# Reworking an antibody Fv against a PadR family transcriptional regulator

The target is a PadR family transcriptional regulator from Gemmatimonadota.

Target sequence: MKKRLAGFEELVLLATGSLGEEAYGVTVQQRLEAETGSAVALGAVYAVLDRLERKGYVRSAWGEATPRRGGRRKRMFRVTAPGVTALRAMGRIRSRLALLHRDQT

Starting binder, an antibody Fv with a heavy chain (HC) and a light chain (LC): VH: EVQLVESGGGLVQPGGSLRLSCATSGYTYSSATLHWMRQAPGKGLEWVAGIATLSGTISYADSVKGRFTISVDKSKNTLYLQMNSLRAEDTAVYYCARIDYYVSGGPLKISFVWGQGTLVTVSS VL: DIQMTQSPSSLSASVGDRVTITCRASQDVDVYLNWYQQKPGKAPKLLIYYADSLESGVPSRFSGSGSGTDYTLTISSLQPEDFATYYCQQFYDRPYTFGAGTKVEIK

Predicted starting complex, target first:
């Protein structure tokens, strides 16, 4: 069975990777909203991140609490080796399809 | 196109202070991380300090902790390293570096851009 | 801190040789590993990121492989311009750490 990402899963995974060390639910949401121009529910972001973690495409760990006003620990996300590979595979498919489109027009 | 230009290196006596600057162009305030690396003459590369621009999280190598301070002036797009209580073993070429994670043509990519370096010599 | 053990520290090779350099991390770095080339008097140049992804403009004779703790840089057919020092670097956790380097010299 080929490993494939659903469209929104791919977007969440890309946003997570593009944040490097700074990826958690709120920053992922903000990156998606900035890039898509549309509102994105935080709950949807966490649901997808949890699904990506179950698929092995991200790994989470609790970060340090912010020191201000008893700040809460953030669940930090990092793209895994399988996640990087999955994004690369989708990128290759997208590139091949784009090349076919240019050749037909 | 990202370019990094270091300045502020020179000769300083042990116990002295020096401030390095790194002018950046093409810099965004998004999720880039900014770093100082160094290389002692004839030696390997060492990470010195880093700052994550989104969260402001700062970290230091143990060898410089308490003596060096990394900072960013976003209005000037300039990264700084304040070096106090300098020691002979701090003698090195100091590089600034910027790490960006981005998407180009589908896959996740990384840009690791280094400046050309500035020499710091700590000698009596 | 994650320690990077790079081997060999130096090697001698002829043009056309296949060269292999290894890097072992003290813990799993999950392909968050770069390879750099450095020539005397110059800043390091990124060759490979995420263990096996070739940086733009880098010749295809360079390749990277590995996962977990064990990583390899391979030059399939050494060219005169490839005589340099090579470094691995993990960027999984701060402090980001480098291998000690491998100097590749002409035989």
């Amino acid at each position: 069975m080929k490993k494939r990402l659903a469209g929104f899963e791919e977007l969440v995974l890309l946003a997570t990777g593009s944040l490097g060390e700074e990826a958690y639910g709120v920053t992922v949401q903000q990156r998606l909203e900035a890039e898509t121009g549309s509102a994105v529910a935080l709950g949807a972001v966490y649901a997808v991140l949890d699904r990506l973690e179950r698929k092995g495409y991200v790994r989470s760990a609790w970060g340090e609490a912010t020191p201000r006003r008893g700040g809460r620990r953030k669940r930090m996300f990092r793209v895994t080796a399988p996640g990087v590979t999955a994004l690369r595979a989708m990128g290759r498919i997208r590139s091949r399809l784009a090349l076919l489109h240019r050749d037909q027009t | 196109e990202v370019q990094l230009v270091e300045s502020g290196g020179g000769l300083v006596q042990p116990g002295g202070s020096l401030r390095l600057s790194c002018a950046t162009s093409g810099y965004t305030y998004s999720s880039a991380t900014l770093h100082w690396m160094r290389q002692a003459p004839g030696k390997g590369l060492e990470w010195v300090a880093g700052i994550a621009t989104l969260s402001g999280t700062i970290s230091y190598a143990d060898s410089v902790k308490g003596r060096f301070t990394i900072s960013v002036d976003k209005s000037k797009n300039t990264l700084y390293l304040q070096m106090n209580s300098l020691r002979a073993e701090d003698t090195a070429v100091y590089y600034c570096a910027r790490i960006d994670y981005y998407v180009s043509g589908g896959p996740l990519k990384i840009s690791f851009v280094w400046g050309q370096g500035t020499l710091v010599t700590v000698s009596s | 801190d994650i320690q990077m053990t790079q081997s060999p520290s130096s090697l001698s090779a002829s043009v056309g040789d296949r060269v292999t350099i290894t890097c072992r991390a003290s813990q799993d770095v999950d392909v968050y590993l770069n390879w750099y080339q450095q020539k005397p008097g110059k800043a390091p140049k990124l060759l490979i990121y995420y263990a096996d992804s070739l940086e733009s403009g880098v010749p295809s004779r360079f390749s990277g492989s590995g996962s977990g703790t064990d990583y390899t840089l391979t030059i399939s057919s050494l060219q005169p311009e490839d005589f340099a020092t090579y470094y691995c670097q993990q960027f999984y956790d701060r402090p980001y750490t480098f291998g000690a380097g491998t100097k590749v010299e002409i035989k």

The structures and the binding outcomes described here all come from computation, not from experiment.

## LC D to Q at position 30

With D to Q at position 30 of the LC (residues are counted sequentially along each chain), predicted binding goes up against the starting design. This mutant becomes the reference.

Position 30 is in CDR-L1. In the starting design, D30 forms a salt bridge with target R59, rests against target T80, and uses its side chain to hydrogen bond to the backbone of target A81. Q30 gives up the salt bridge but keeps the other two contacts. Elsewhere, HC L108 picks up contact with target L87, while LC D93 loses a salt bridge with target R78. A plausible reason for the gain is that a neutral polar side chain can hold the A81 hydrogen bond without the cost of stripping water from a charge.

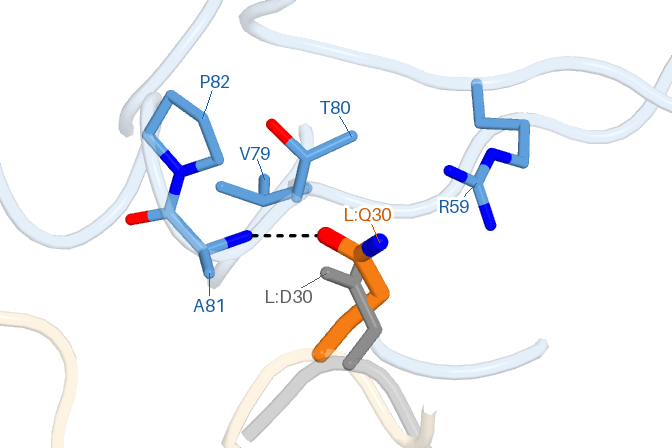
LC D30Q, with the old side chain in gray, the new one in orange, and target residues R59, V79, T80, A81 and P82 in blue. Throughout, dashed lines are the polar contacts of just the one model drawn; a bond that most other predictions lack is treated as absent in the text.

## HC A to V at position 52, with LC F to L at position 91

Binding to the target is examined here for a mutant carrying both A to V at HC position 52 and F to L at LC position 91, and the predicted result is a loss relative to the reference. Neither mutation is kept.

HC position 52 is in CDR-H2, where A52 sits against target E22, and V52 does the same. LC position 91 is in CDR-L3. F91 only brushes target R78, whereas L91 makes a backbone hydrogen bond to it. On paper, then, nothing is lost and something is gained, so the contacts don't explain the result. The two mutations were made together, so the loss can't be pinned on either one.

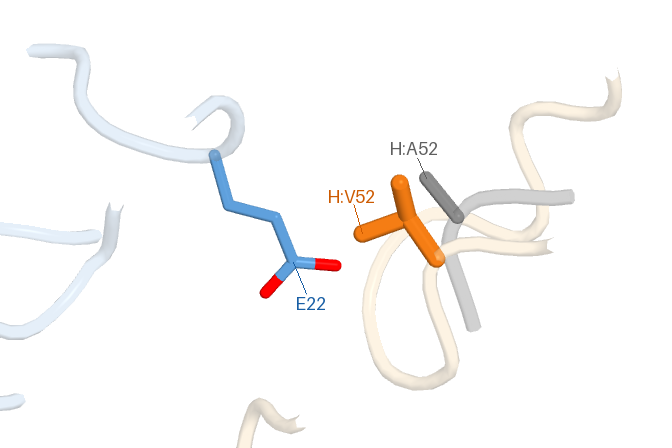
HC A52V beside target residue E22.

## LC Y to P at position 32, with LC Y to R at position 92

For the mutant with Y to P at position 32 and Y to R at position 92, both on the LC, predicted affinity for the target falls far below that of the reference. The reference stays as it was.

Y32, in CDR-L1, lies against target R78 and V79, and its side chain hydrogen bonds to the backbone of V79. P32 keeps little more than a graze of R78. Y92, in CDR-L3, hydrogen bonds to target R59, covers part of R78, and makes a backbone hydrogen bond to R78. R92 keeps only that backbone bond and brings its positive charge close to R59. LC Q30 also loses its hydrogen bond to A81. The likely trouble is a lost tyrosine on one side and like charges facing each other on the other, though this pair can't say which matters more.

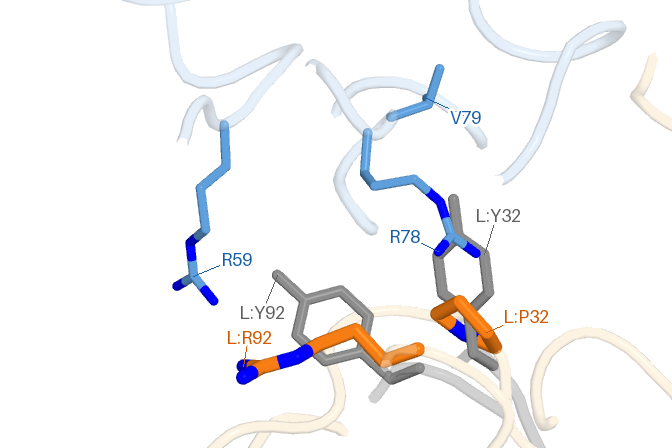
LC Y32P and Y92R, with target residues R59, R78 and V79.

## HC A to K at position 52, with HC Y to E at position 101

Compared with the reference, the binder carrying A to K at position 52 and Y to E at position 101, both on the HC, shows a large predicted loss of affinity for the target. It is set aside.

K52 still touches target E22, as A52 did. The bigger change is in CDR-H3, where Y101 rests on target S18 and G20, and E101 makes only marginal contact with G17 and S18. The whole modelled pose shifts as well. HC S31 loses its hydrogen bond to target R31, and HC L54 and S55 each lose a contact with E22. New contacts appear at HC T57 and LC D93, but they don't make up the difference. Swapping a broad aromatic ring for a small charged group probably weakens the grip on S18 and G20, although the K52 mutation may contribute too.

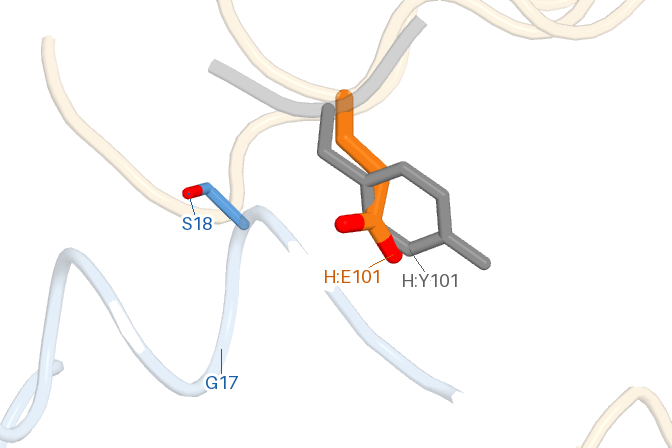
HC Y101E near target residues G17 and S18, with the old binder laid onto the new pose.

## LC Y to L at position 32

The Y to L mutant at LC position 32 is likely to bind the target far less avidly than the reference, which is retained.

This mutation stands alone, so the result belongs to position 32. Y32 lies against target R78 and V79 and hydrogen bonds through its side chain to the V79 backbone. L32 has no polar group to make that bond, and it only skims the same two residues. HC L108 also loses contact with target L87. The inference is that this spot needs both the ring's reach and its hydroxyl, and that greasiness alone doesn't replace them.

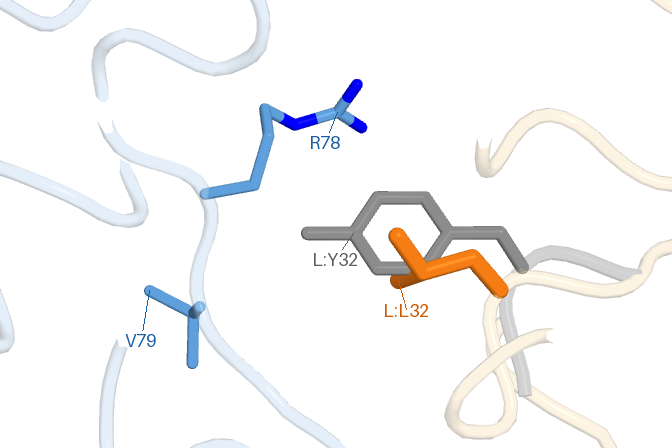
LC Y32L beside target residues R78 and V79.

## HC S to R at position 31, with LC D to Y at position 52

The mutant with S to R at HC position 31 and D to Y at LC position 52 is predicted to bind the target about as well as the reference. It isn't carried forward.

HC S31, in CDR-H1, hydrogen bonds to target R31. Its replacement is also an arginine and makes only slight contact there. LC D52, in CDR-L2, forms a salt bridge with target R88, and Y52 loses it. In partial exchange, the backbone of HC S30 gains a hydrogen bond to R31. Two good-looking contacts vanish with little predicted effect, and the contacts don't fully explain why. One mutation may also be masking the other.

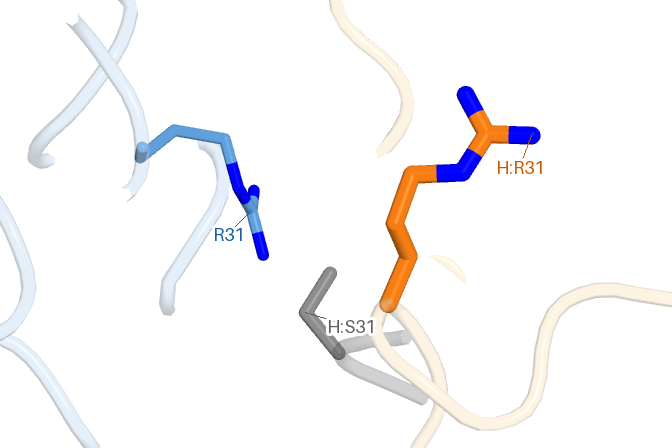
HC S31R near target residue R31, with the old binder laid onto the new pose.

## HC G to H at position 106, with LC Y to E at position 92

With G to H at HC position 106 and Y to E at LC position 92, predicted binding goes down against the reference, which remains in place.

E92 swaps the tyrosine's hydrogen bond to target R59 for a salt bridge and keeps the backbone bond to R78, though it no longer covers R78. In CDR-H3, G106 lies at the edge of target L14, L87 and G91, while H106 has no lasting contact. Its neighbors change too: HC V103 comes off L14 and HC L108 comes off G17, while HC Y102 gains contact with S18. A bulky side chain in place of glycine may disturb the loop, but the pair doesn't isolate that effect.

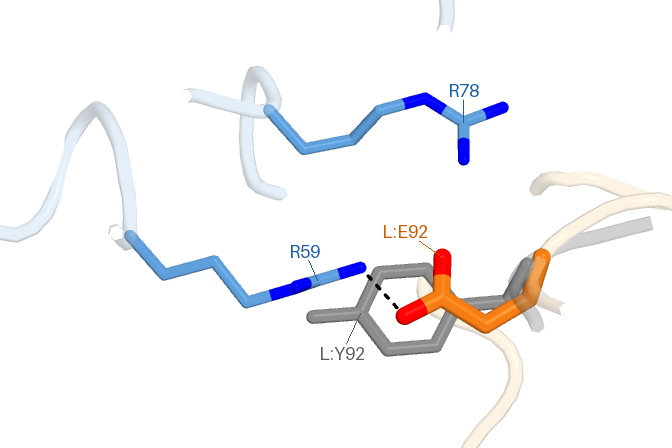
LC Y92E with target residues R59 and R78.

## LC Y to D at position 92

Binding to the target is examined for Y to D at LC position 92, and the predicted result is parity with the reference. The reference keeps its tyrosine.

D92 forms a salt bridge with target R59 where Y92 made a hydrogen bond, and it keeps the backbone hydrogen bond to R78. What it loses is the tyrosine's contact with the face of R78. A reasonable reading is that the new charge pairing and the lost aromatic surface roughly cancel.

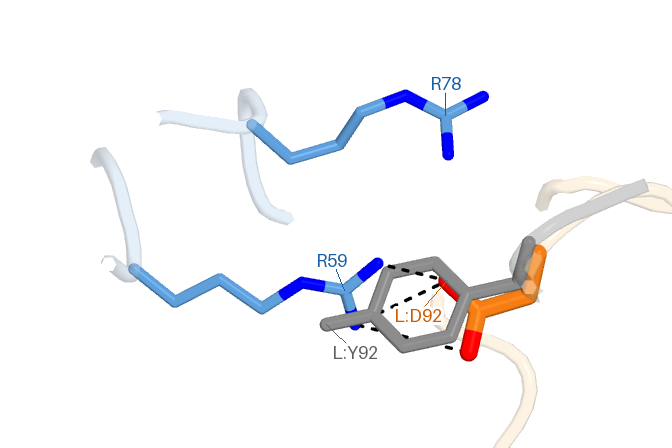
LC Y92D with target residues R59 and R78.

## LC D to L at position 93

For the D to L mutant at LC position 93, predicted affinity for the target stays level with the reference, so nothing is carried forward.

In the reference, D93 has no lasting contact with the target, and neither does L93. Changing from charged to greasy matters little, presumably because the side chain has nothing on the target to work with.

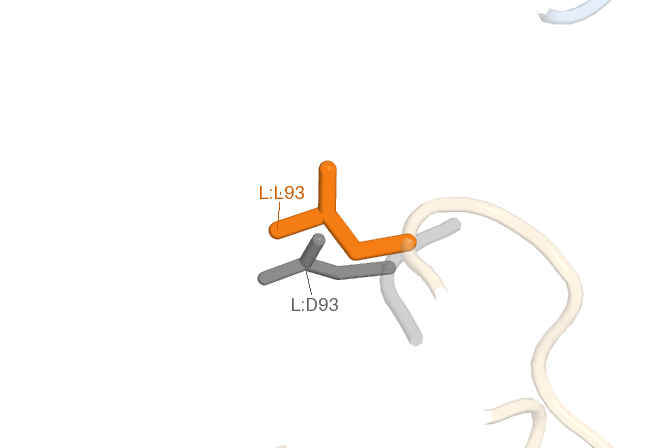
LC D93L, with no target residue close enough to be drawn.

## LC F to L at position 91, with LC Y to D at position 92

Compared with the reference, the binder carrying F to L at position 91 and Y to D at position 92, both on the LC, shows a predicted gain in affinity for the target. Both mutations join the reference.

L91 makes a backbone hydrogen bond to target R78, which F91 only brushed. D92 forms a salt bridge with target R59 and adds a backbone hydrogen bond to it, while its own backbone bond to R78 goes. HC T53 also gains a backbone hydrogen bond to E22. Since Y to D at position 92 was level by itself, the gain seems to depend on L91, either alone or in partnership with D92.

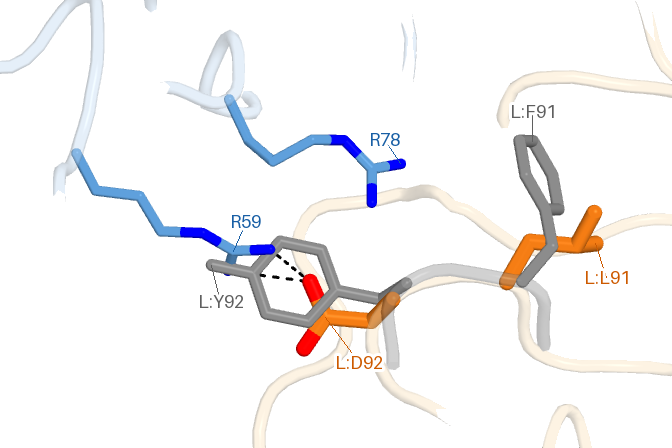
LC F91L and Y92D with target residues R59 and R78.

## HC A to I at position 32, with HC V to G at position 103

The mutant with A to I at position 32 and V to G at position 103, both on the HC, is likely to bind the target less avidly than the reference. The reference is unchanged.

A32 and I32 both make only marginal contact with target E22. V103, in CDR-H3, sits against target L14, and G103 has no side chain to do so. HC L108 also leaves G17, and LC Y50 leaves V84. HC S31 and Y102 gain contacts, including a hydrogen bond from Y102 to target E35, without rescuing the prediction. Loss of greasy contact at L14 is the likeliest cause, though the paired mutation leaves some doubt.

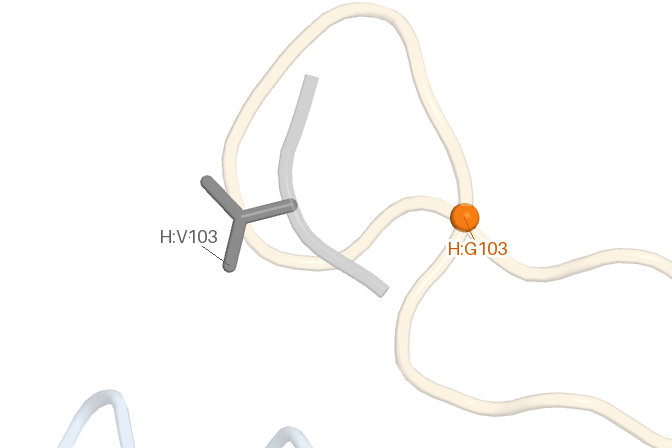
HC V103G, with the old binder laid onto the new pose and no target residue close enough to be drawn.

## HC P to F at position 107

The P to F mutant at HC position 107 is predicted to bind the target better than the reference, and it takes over that role.

P107, in CDR-H3, hardly meets target R88. F107 settles against G91 and R92 on one of the target's helices. The larger aromatic side chain probably helps by covering surface that proline left open.

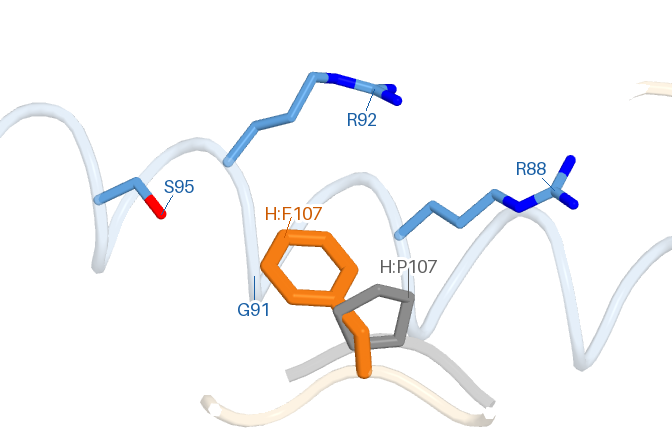
HC P107F with target residues R88, G91, R92 and S95.

## HC T to Y at position 57, with LC D to Q at position 52

With T to Y at HC position 57 and D to Q at LC position 52, predicted binding is flat against the reference, which carries on as before.

Y57 makes only light contact with target E21 and E64, where T57 lightly touched E64. At LC position 52, the salt bridge with target R88 goes, but Q52 still rests against R88. LC V31 gains contact with V84, while HC K74 ends up near target R68, a like charge. The remaining contact with R88 may soften the loss of the salt bridge, though the pair can't confirm it.

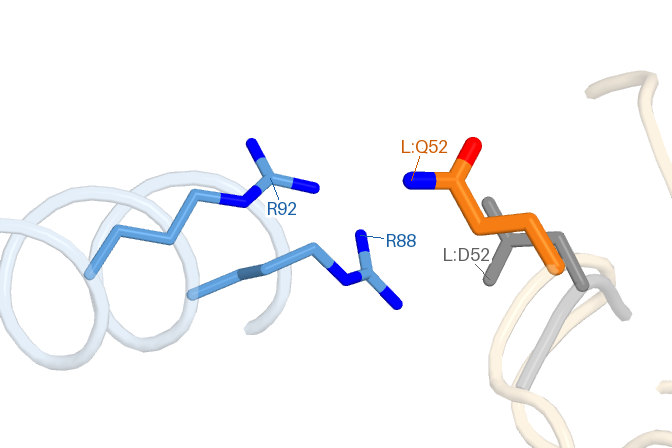
LC D52Q with target residues R88 and R92.

## LC Q to D at position 30

Binding to the target is examined for Q to D at LC position 30, which restores the starting residue, and the predicted result is a loss relative to the reference. Q30 stays.

D30 regains the salt bridge with target R59, still contacts T80, adds A81, and keeps its side-chain hydrogen bond to the A81 backbone. The contact list looks richer, yet the prediction is worse. As before, the cost of taking water off a charged group is a plausible reason, and in this reference D92 already pairs with R59.

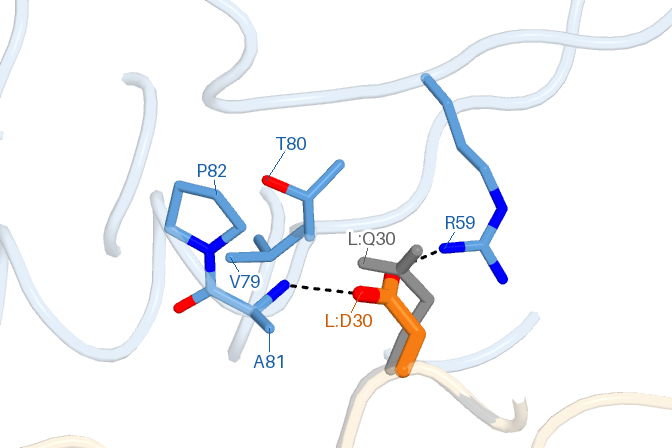
LC Q30D with target residues R59, V79, T80, A81 and P82.

## LC Q to I at position 30

For the Q to I mutant at LC position 30, predicted affinity for the target falls far below the reference, so Q30 is kept again.

I30 touches target R59 and T80 but can't make the hydrogen bond to the A81 backbone. Losing that polar partner is the likely reason, since D30 keeps the bond and is predicted to lose less.

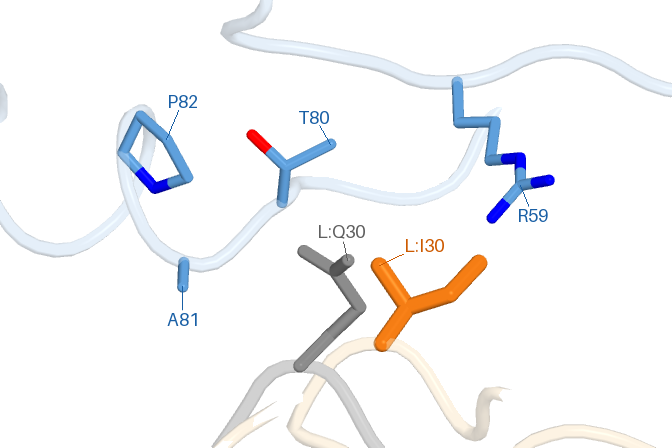
LC Q30I with target residues R59, T80, A81 and P82.

## The final design

The best design overall carries D30Q, F91L and Y92D on the LC and P107F on the HC. It is predicted to bind far better than the starting design.

Final sequence: VH: EVQLVESGGGLVQPGGSLRLSCATSGYTYSSATLHWMRQAPGKGLEWVAGIATLSGTISYADSVKGRFTISVDKSKNTLYLQMNSLRAEDTAVYYCARIDYYVSGGFLKISFVWGQGTLVTVSS VL: DIQMTQSPSSLSASVGDRVTITCRASQDVQVYLNWYQQKPGKAPKLLIYYADSLESGVPSRFSGSGSGTDYTLTISSLQPEDFATYYCQQLDDRPYTFGAGTKVEIK

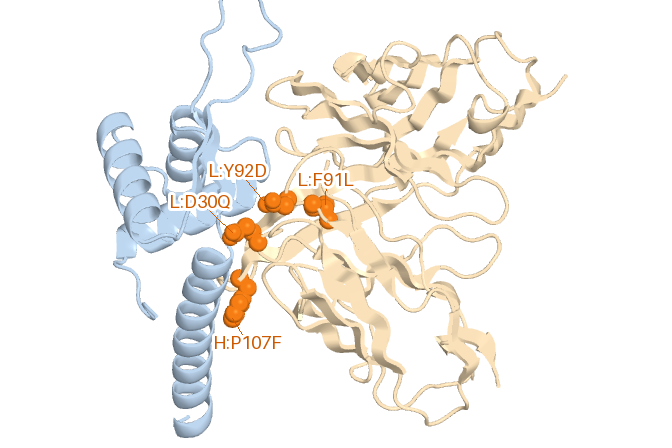
The whole final complex, with the target in pale blue, the binder in pale orange, and the side chains that differ from the start as orange spheres.

## What this target wants from a binder

The predictions favor a light chain that answers the target's R59, R78 and A81 with polar groups, and a CDR-H3 that lays greasy and aromatic side chains over its helices.

LC position 32 is the clearest anchor. It wants tyrosine: leucine alone is predicted to be far worse, and proline appears in a pair that does just as badly. LC position 30 wants a neutral polar side chain that can reach the A81 backbone. Glutamine beats aspartate in both directions of the swap, and isoleucine fares worst.

At LC position 92, aspartate suits R59 when leucine is at position 91. Alone, it only matches tyrosine. Leucine at position 91 also appears in a losing pair with HC A52V, so its benefit may depend on its neighbor. Arginine at position 92 puts like charges together, and its pair fails badly, though the loss of Y32 could account for much of that.

On the HC, position 107 rewards a large aromatic that covers G91 and R92. Y101 and V103 look worth keeping for their contacts with S18, G20 and L14, but both were replaced only alongside other mutations. The same caution applies to keeping alanine at HC position 52 and glycine at HC position 106.

Some positions look forgiving. LC position 93 accepts leucine, and LC position 52 loses its salt bridge with R88 in two level pairs. What to avoid, then, is trading away Y32 or the A81 hydrogen bond, and assuming that every added salt bridge pays for itself: aspartate at LC position 30 gains one and is still predicted to bind less well.